# Shaping an antibody against a HicB-like antitoxin

The starting design is an antibody Fv, a paired heavy and light variable domain, with no settled way of sitting on its target. That target is a HicB-like antitoxin domain-containing protein from Secundilactobacillus, possibly a single domain of it. Every structure and binding effect here is computed rather than measured.

Target: MAQRLVYPAIFDPTVMINRVQITVPDVPGVKVMGTTNEQAAQKAAEAVGKELVKSNDELPVPSTPGELKTKPGQTVSFIVLDLDEYRK

Starting design: VH: EVQLVESGGGLVQPGGSLRLSCAASGYIFSFYFINWVRQAPGKGLEWVGDIFPSGGSANYNQNFKDRFTISRDKSKNTAYLQMNSLRAEDTAVYYCARGNDINPGLNILGYWGQGTLVTVSS VL: DIQMTQSPSSLSASVGDRVTITCRASESIYGGYPNSYNWFQQKPGKAPKLLIYSASTLQSGVPSRFSGSGSGTDFTLTISSLQPEDFATYYCHQSSLNLAAFGQGTKVEIK

In silico complex, binder last:
Amino acid sequence: MAQRLVYPAIFDPTVMINRVQITVPDVPGVKVMGTTNEQAAQKAAEAVGKELVKSNDELPVPSTPGELKTKPGQTVSFIVLDLDEYRK
Amino acid sequence: EVQLVESGGGLVQPGGSLRLSCAASGYIFSFYFINWVRQAPGKGLEWVGDIFPSGGSANYNQNFKDRFTISRDKSKNTAYLQMNSLRAEDTAVYYCARGNDINPGLNILGYWGQGTLVTVSS
Amino acid sequence: DIQMTQSPSSLSASVGDRVTITCRASESIYGGYPNSYNWFQQKPGKAPKLLIYSASTLQSGVPSRFSGSGSGTDFTLTISSLQPEDFATYYCHQSSLNLAAFGQGTKVEIK
Repeated sequence: MAQRLVYPAIFDPTVMINRVQITVPDVPGVKVMGTTNEQAAQKAAEAVGKELVKSNDELPVPSTPGELKTKPGQTVSFIVLDLDEYRK
Repeated sequence: EVQLVESGGGLVQPGGSLRLSCAASGYIFSFYFINWVRQAPGKGLEWVGDIFPSGGSANYNQNFKDRFTISRDKSKNTAYLQMNSLRAEDTAVYYCARGNDINPGLNILGYWGQGTLVTVSS
Repeated sequence: DIQMTQSPSSLSASVGDRVTITCRASESIYGGYPNSYNWFQQKPGKAPKLLIYSASTLQSGVPSRFSGSGSGTDFTLTISSLQPEDFATYYCHQSSLNLAAFGQGTKVEIK
């Protein structure tokens, strides 16, 4: 079975005009910027995957979306990845 | 506009093999799951499996995992269903479907192709 | 594996009637993975059309006479005032990251 992971993430269009920033609170060190939600989400998935394969530590337990604190203009959605793509 | 076009259906003998194609356009192919769903004549919908958007991993309905393989070619924006050891009960219309734009990781099947008919008969 | 059971298997109703179709999942999907409970309409010879996702969210372009509700293992599709174009078969569906299943379908016929 492929190791599919899901982490809730904060999408923030307010940081820079014509950009979307994504942070993933359960995976510290992941902060990416994209020109669309789709591009930013793809970059976030890559960043999460690369970060999680750096060590043998147990994988972070994902928060529920309601546990994430957001500011006005921010939304919560999901970053979905297949961890095995990054273990080569 | 989002479009999915299935092809490759036809008549095949029991024990034979067939590869179906799902050509996708109008969206970023590597960002969304592609699902295969089938419907035997006069019967309901049956989920066959899916393939992960950016990689190559697939999940299957356990009834099919030994005989069917889902794959994709990112350069052609196309997903495939390879069916082996076909049986009469595999006769069905086969659809490919993609999730809607709001929740790309949830496999909510908001966009469907027209389907392609596979007939398994002697 | 998750089993999705619809009730009834078929029904006949008149234009203007309120129609209710129910769906029961064999187990409640729990825990940290997002999931969606969905309803589809299918007319003969055509691909299914998504009506409702996430139990109660109406897909864009779907008339407001369609509504969904439910939680846990029990989910309902309601058509508040049946129209002639609503003659079709309806399927419930559950999807998550690793699982998907359809109910067996409910055929709605106009009396």

Numbering runs sequentially along each chain. Each variant is built on the running best and compared with it.

## The CDR-H1, H3 and L1 loops

What do heavy-chain I28L and G105A do together?

Prediction: The pair is beneficial and becomes the running best. The antibody now has a defined pose, with Ala105 in CDR-H3 resting against target Phe78 and Leu28 in CDR-H1 making no lasting contact. Alanine's methyl group suits an aromatic neighbor and may steady the loop, but neither mutation is tested alone.

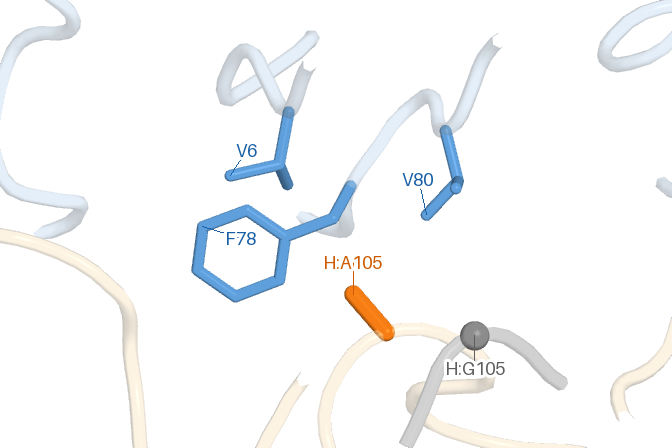
Heavy-chain G105A near target Val6, Phe78 and Val80, with the old side chain gray, the new one orange and target residues blue. These views use one predicted model apiece and draw its polar contacts as dashes; a bond that most other predictions lack is treated as absent in the text.

How does heavy-chain Y32R fare in CDR-H1?

Prediction: The calculation disfavors it, so Tyr32 stays. The tyrosine has no regular partner on the target, yet arginine leaves the pose uncertain. Perhaps the ring supports the loop in a way a flexible, charged chain cannot.

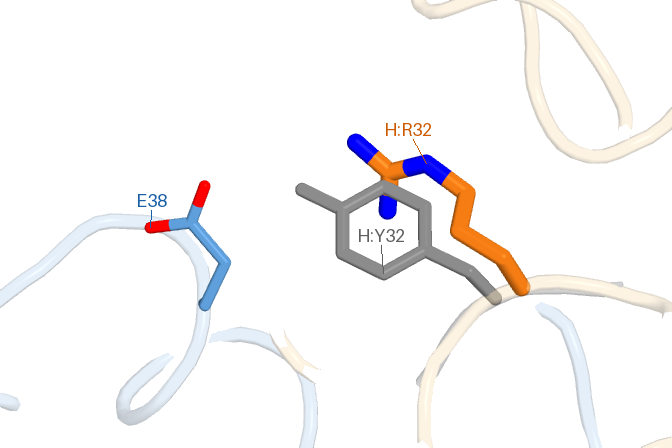
Heavy-chain Y32R beside target Glu38.

What about light-chain Y33S in CDR-L1?

Prediction: It is neutral and is not kept. Tyr33 lies against target Val6, and the much smaller serine gives up that contact, suggesting that it contributes little.

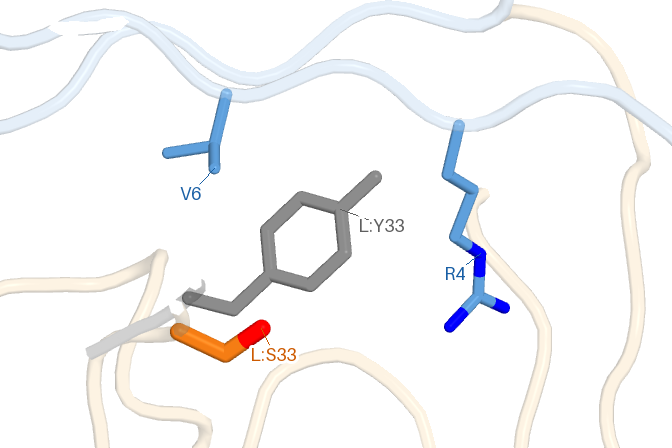
Light-chain Y33S near target Arg4 and Val6.

What follows from heavy-chain N103Q in CDR-H3?

Prediction: The variant is about as good a predicted binder, and Asn103 remains. Both amides only graze target Phe78. A backbone hydrogen bond appears between heavy-chain Gly55 and target Glu85, without evident benefit.

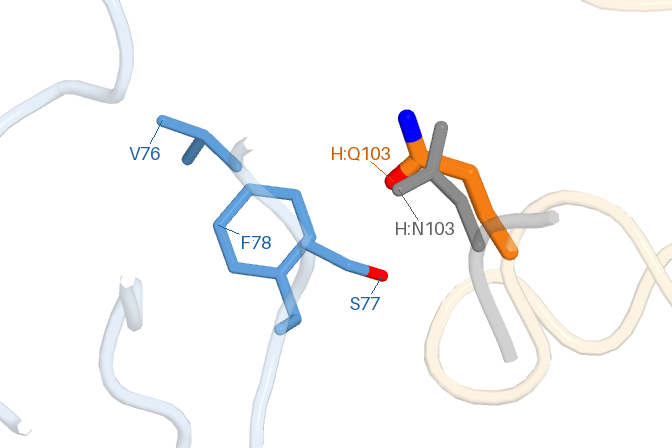
Heavy-chain N103Q alongside target Val76, Ser77 and Phe78.

## CDR-H2 and the surface around target Arg4 and Asp82

How do heavy-chain S57T and light-chain Y33R combine?

Prediction: They make a poorer predicted binder and are dropped. Ser57 in CDR-H2 hydrogen-bonds to target Asp82 and makes backbone hydrogen bonds with both Arg4 and Asp82, while light-chain Tyr33 touches target Val6. The variant has no reliable pose. Threonine's extra methyl could crowd that network, or the new arginine could be repelled by target Arg4.

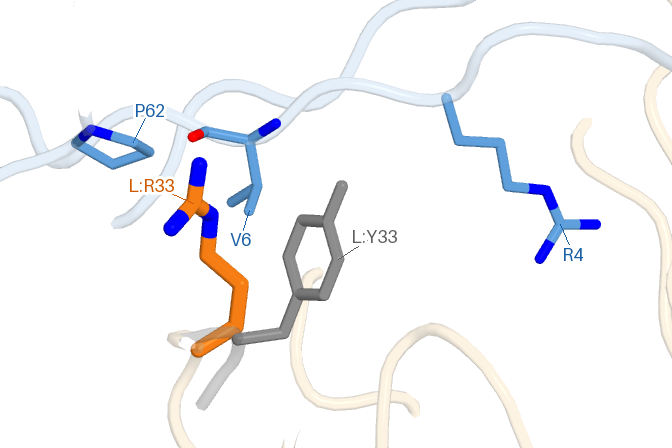
Light-chain Y33R, laid onto the earlier design's pose, near target Arg4, Val6 and Pro62.

What happens with heavy-chain D50S and S54R?

Prediction: The pair is strongly deleterious and is discarded. Asp50 forms a salt bridge with target Arg4, whereas Ser54 has no consistent contact. With both replaced, the pose is unresolved. Losing the charge that complements Arg4 is a plausible cause, though Arg54 may share the blame.

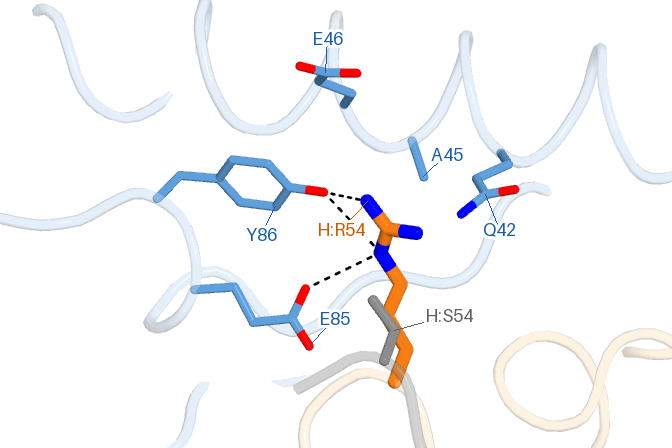
Heavy-chain S54R with target Gln42, Ala45, Glu46, Glu85 and Tyr86.

And heavy-chain S54R with G56R?

Prediction: This variant is disfavored by the calculation, leaving the running best unchanged. Gly56 brushes target Asp82, and arginines might seem to suit the acidic Asp82 and Glu85. No dependable pose emerges, however, perhaps because this turn lacks room for long side chains.

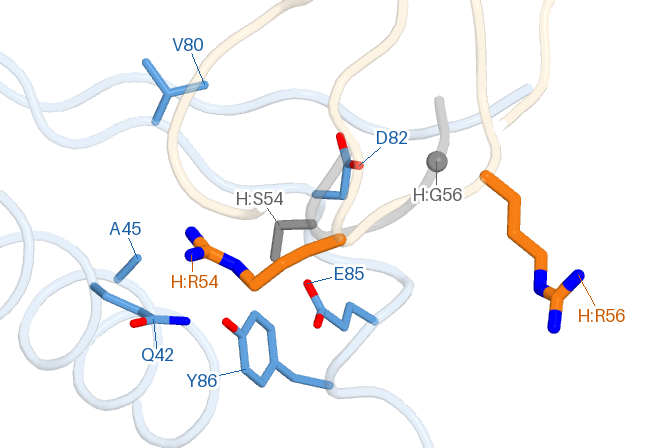
Heavy-chain S54R and G56R, laid onto the earlier design's pose, with target Gln42, Ala45, Val80, Asp82, Glu85 and Tyr86.

How do heavy-chain S54F and G56M compare?

Prediction: They are deleterious and are set aside. Hydrophobic replacements for the same serine and glycine also leave the pose uncertain. Since charged and uncharged pairs both lose ground, bulk or the loss of glycine's flexibility seems a likelier explanation than charge.

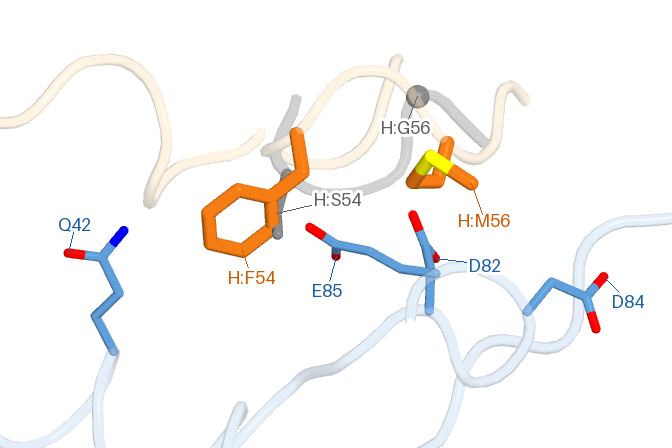
Heavy-chain S54F and G56M, laid onto the earlier design's pose, with target Gln42, Asp82, Asp84 and Glu85.

What is the effect of heavy-chain I51G with S54K?

Prediction: The result is a far poorer predicted binder, and neither mutation is retained. Ile51 only skims target Arg4, but this position usually packs into the antibody's own domain, so glycine may undermine CDR-H2. The pose again becomes unclear. Every large residue tried at position 54 accompanies a setback, though always alongside another mutation.

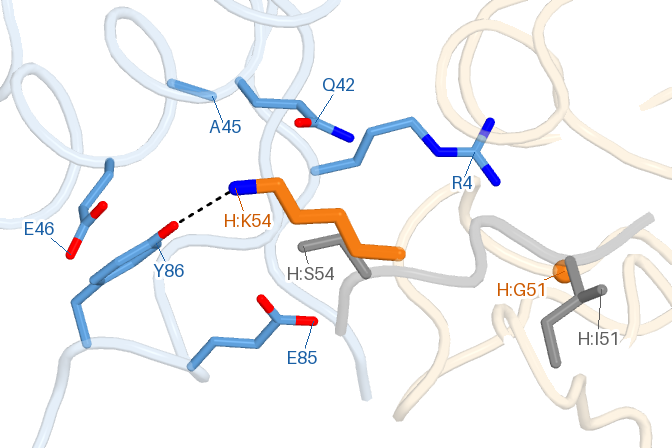
Heavy-chain S54K and I51G with target Arg4, Gln42, Ala45, Glu46, Glu85 and Tyr86.

## The heavy-chain loops across the target's strands and helices

What comes of heavy-chain A58T and N100F?

Prediction: The calculation favors them, and both enter the running best. Position 58 in CDR-H2 touches target Arg4 only lightly as either residue, and position 100 in CDR-H3 has no stable target contact before or after. The contacts do not explain the gain or show which mutation supplies it.

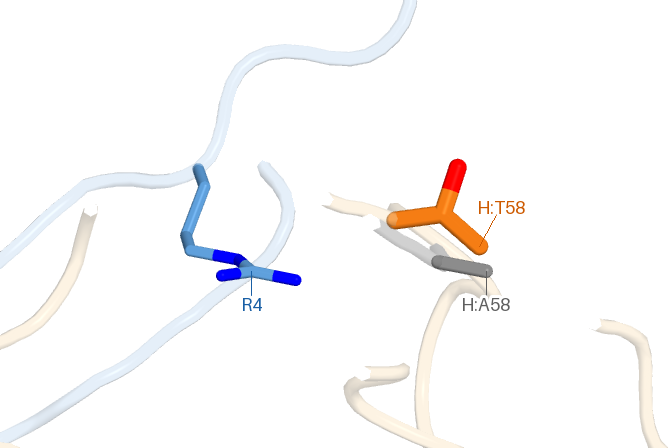
Heavy-chain A58T beside target Arg4.

How does heavy-chain F31V play out in CDR-H1?

Prediction: It gives a better predicted binder and is carried forward. Phe31 leans on target Glu38 and Ala41, whereas Val31 sits against Gln42 in the same helix. Heavy-chain Leu28 gains a backbone hydrogen bond to target Glu38, and heavy-chain Ser30 a hydrogen bond to Gln42. The smaller side chain may let the loop settle against the helix, outweighing a lost backbone hydrogen bond between heavy-chain Ile102 and target Ser77.

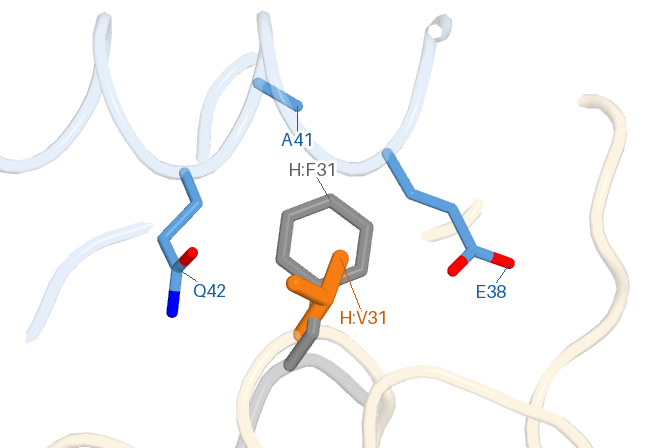
Heavy-chain F31V with target Glu38, Ala41 and Gln42.

What do heavy-chain G55I and N59P do in CDR-H2?

Prediction: They are strongly disfavored and go no further. Gly55 makes backbone hydrogen bonds to target Asp82 and Glu85, while Ile55 instead presses on Val80 and Leu81. Pro59 packs against target Arg4, which Asn59 only grazes. The pose shifts, adding a salt bridge from heavy-chain Lys74 to target Glu38 but breaking the hydrogen bonds of heavy-chain Leu28 and Ser30 to the helix. Both new residues restrict the backbone, so they may distort the loop at a cost the extra packing cannot repay.

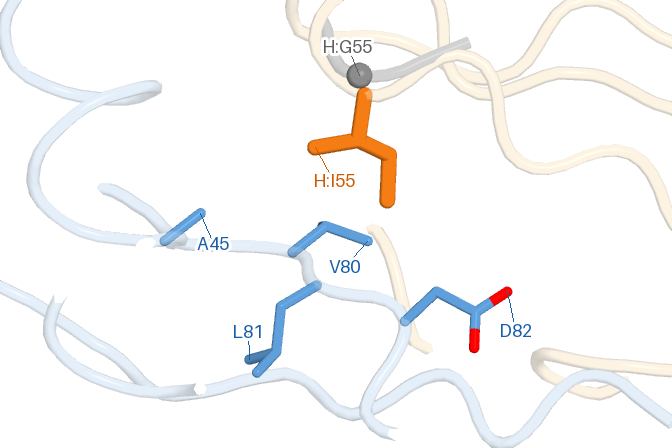
Heavy-chain G55I, with the old binder laid onto the new pose, near target Ala45, Val80, Leu81 and Asp82.

What about heavy-chain P53V in the same loop?

Prediction: It is beneficial and joins the running best. Neither proline nor valine keeps contact with the target. Removing proline's ring may let CDR-H2 adjust, but the contacts offer no explanation.

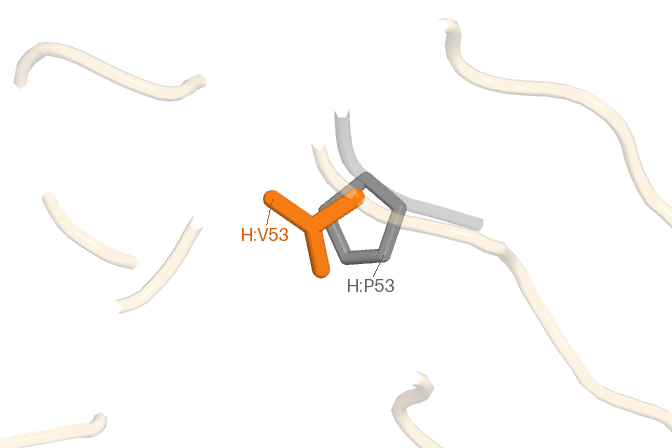
Heavy-chain P53V, with no target residue close enough to draw.

How does heavy-chain F52G fare with light-chain Y30F?

Prediction: The pair is strongly deleterious and is left behind. Phe52 in CDR-H2 covers target Val80 and Leu81, whereas glycine merely brushes Arg4. Light-chain position 30 has no lasting target contact either way. The antibody shifts, trading the CDR-H1 hydrogen bonds of Leu28 and Ser30 for new ones between Ser30 and target Glu38. Uncovering the hydrophobic patch is the likelier cause, although it is not isolated.

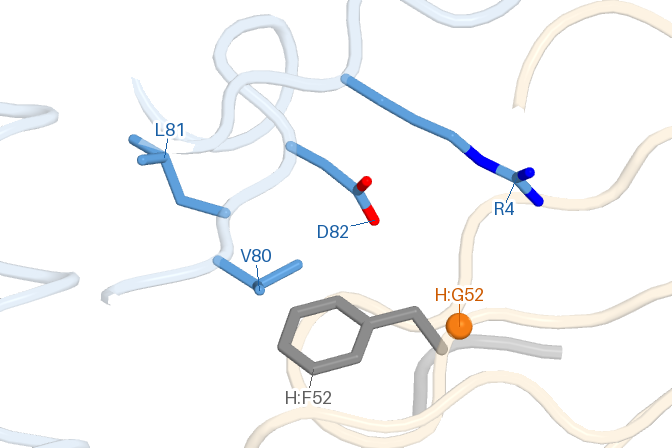
Heavy-chain F52G with target Arg4, Val80, Leu81 and Asp82.

What results from heavy-chain P104L and light-chain N35S?

Prediction: This is a far better predicted binder, and it becomes the running best. Neither position holds a target contact before or after, but nearby CDR-H3 residues gain some. Heavy-chain Phe100 packs against target Phe78, Ile102 recovers its backbone hydrogen bond to target Ser77, and Asn103 hydrogen-bonds to target Asn37. Either mutation, or both, may let the loop fit more closely.

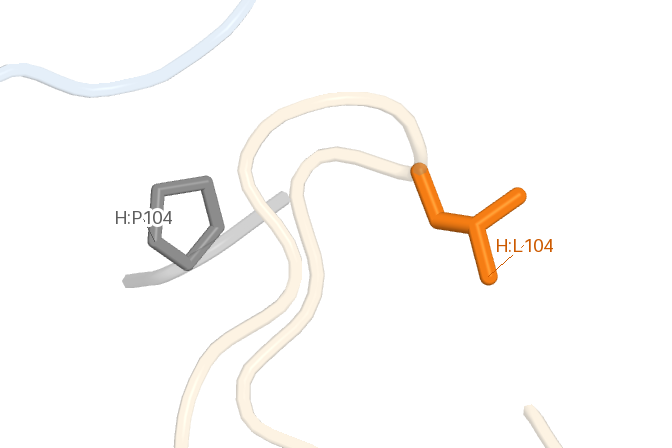
Heavy-chain P104L, with the old binder laid onto the new pose and no target residue close enough to draw.

## What this target wants

The overall best carries heavy-chain I28L, F31V, P53V, A58T, N100F, P104L and G105A, plus light-chain N35S. It is a far better predicted binder than the start, with a well-defined modelled interface.

Final design: VH: EVQLVESGGGLVQPGGSLRLSCAASGYLFSVYFINWVRQAPGKGLEWVGDIFVSGGSTNYNQNFKDRFTISRDKSKNTAYLQMNSLRAEDTAVYYCARGFDINLALNILGYWGQGTLVTVSS VL: DIQMTQSPSSLSASVGDRVTITCRASESIYGGYPSSYNWFQQKPGKAPKLLIYSASTLQSGVPSRFSGSGSGTDFTLTISSLQPEDFATYYCHQSSLNLAAFGQGTKVEIK

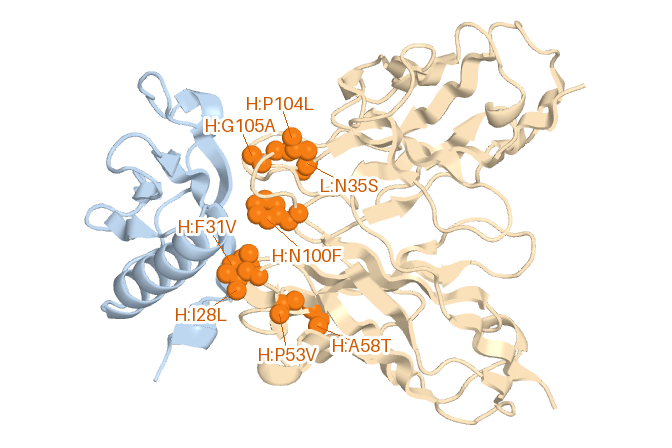
The final complex, with the target pale blue, the binder pale orange and side chains that differ from the start as orange spheres.

The predictions favor hydrophobic cover for the target's strands. Heavy-chain Phe52 lies on target Val80 and Leu81, and heavy-chain Phe33 on Val80 and Arg4. Heavy-chain Phe100 and Ala105 join light-chain Pro34 around target Phe78, while heavy-chain Ile102 reaches Phe11 and light-chain Leu97 meets Val6.

Around that core, they favor an acidic partner for target Arg4, supplied by heavy-chain Asp50, and small residues at heavy-chain positions 54 to 57, whose Ser-Gly-Gly-Ser turn hydrogen-bonds to target Arg4, Asp82 and Glu85. Heavy-chain Lys74 adds a salt bridge to Glu85. Against target Glu38 and Gln42, the preferred CDR-H1 has a compact Val31, with hydrogen bonds from Ser30, Tyr32 and the Leu28 backbone.

The calculations disfavor arginine at heavy-chain position 32, along with variants that put bulk into the CDR-H2 turn or strip heavy-chain Asp50, Ile51 or Phe52, though those CDR-H2 lessons all come from paired mutations. Loop positions that do not touch the target also deserve attention, since several predicted gains arise there.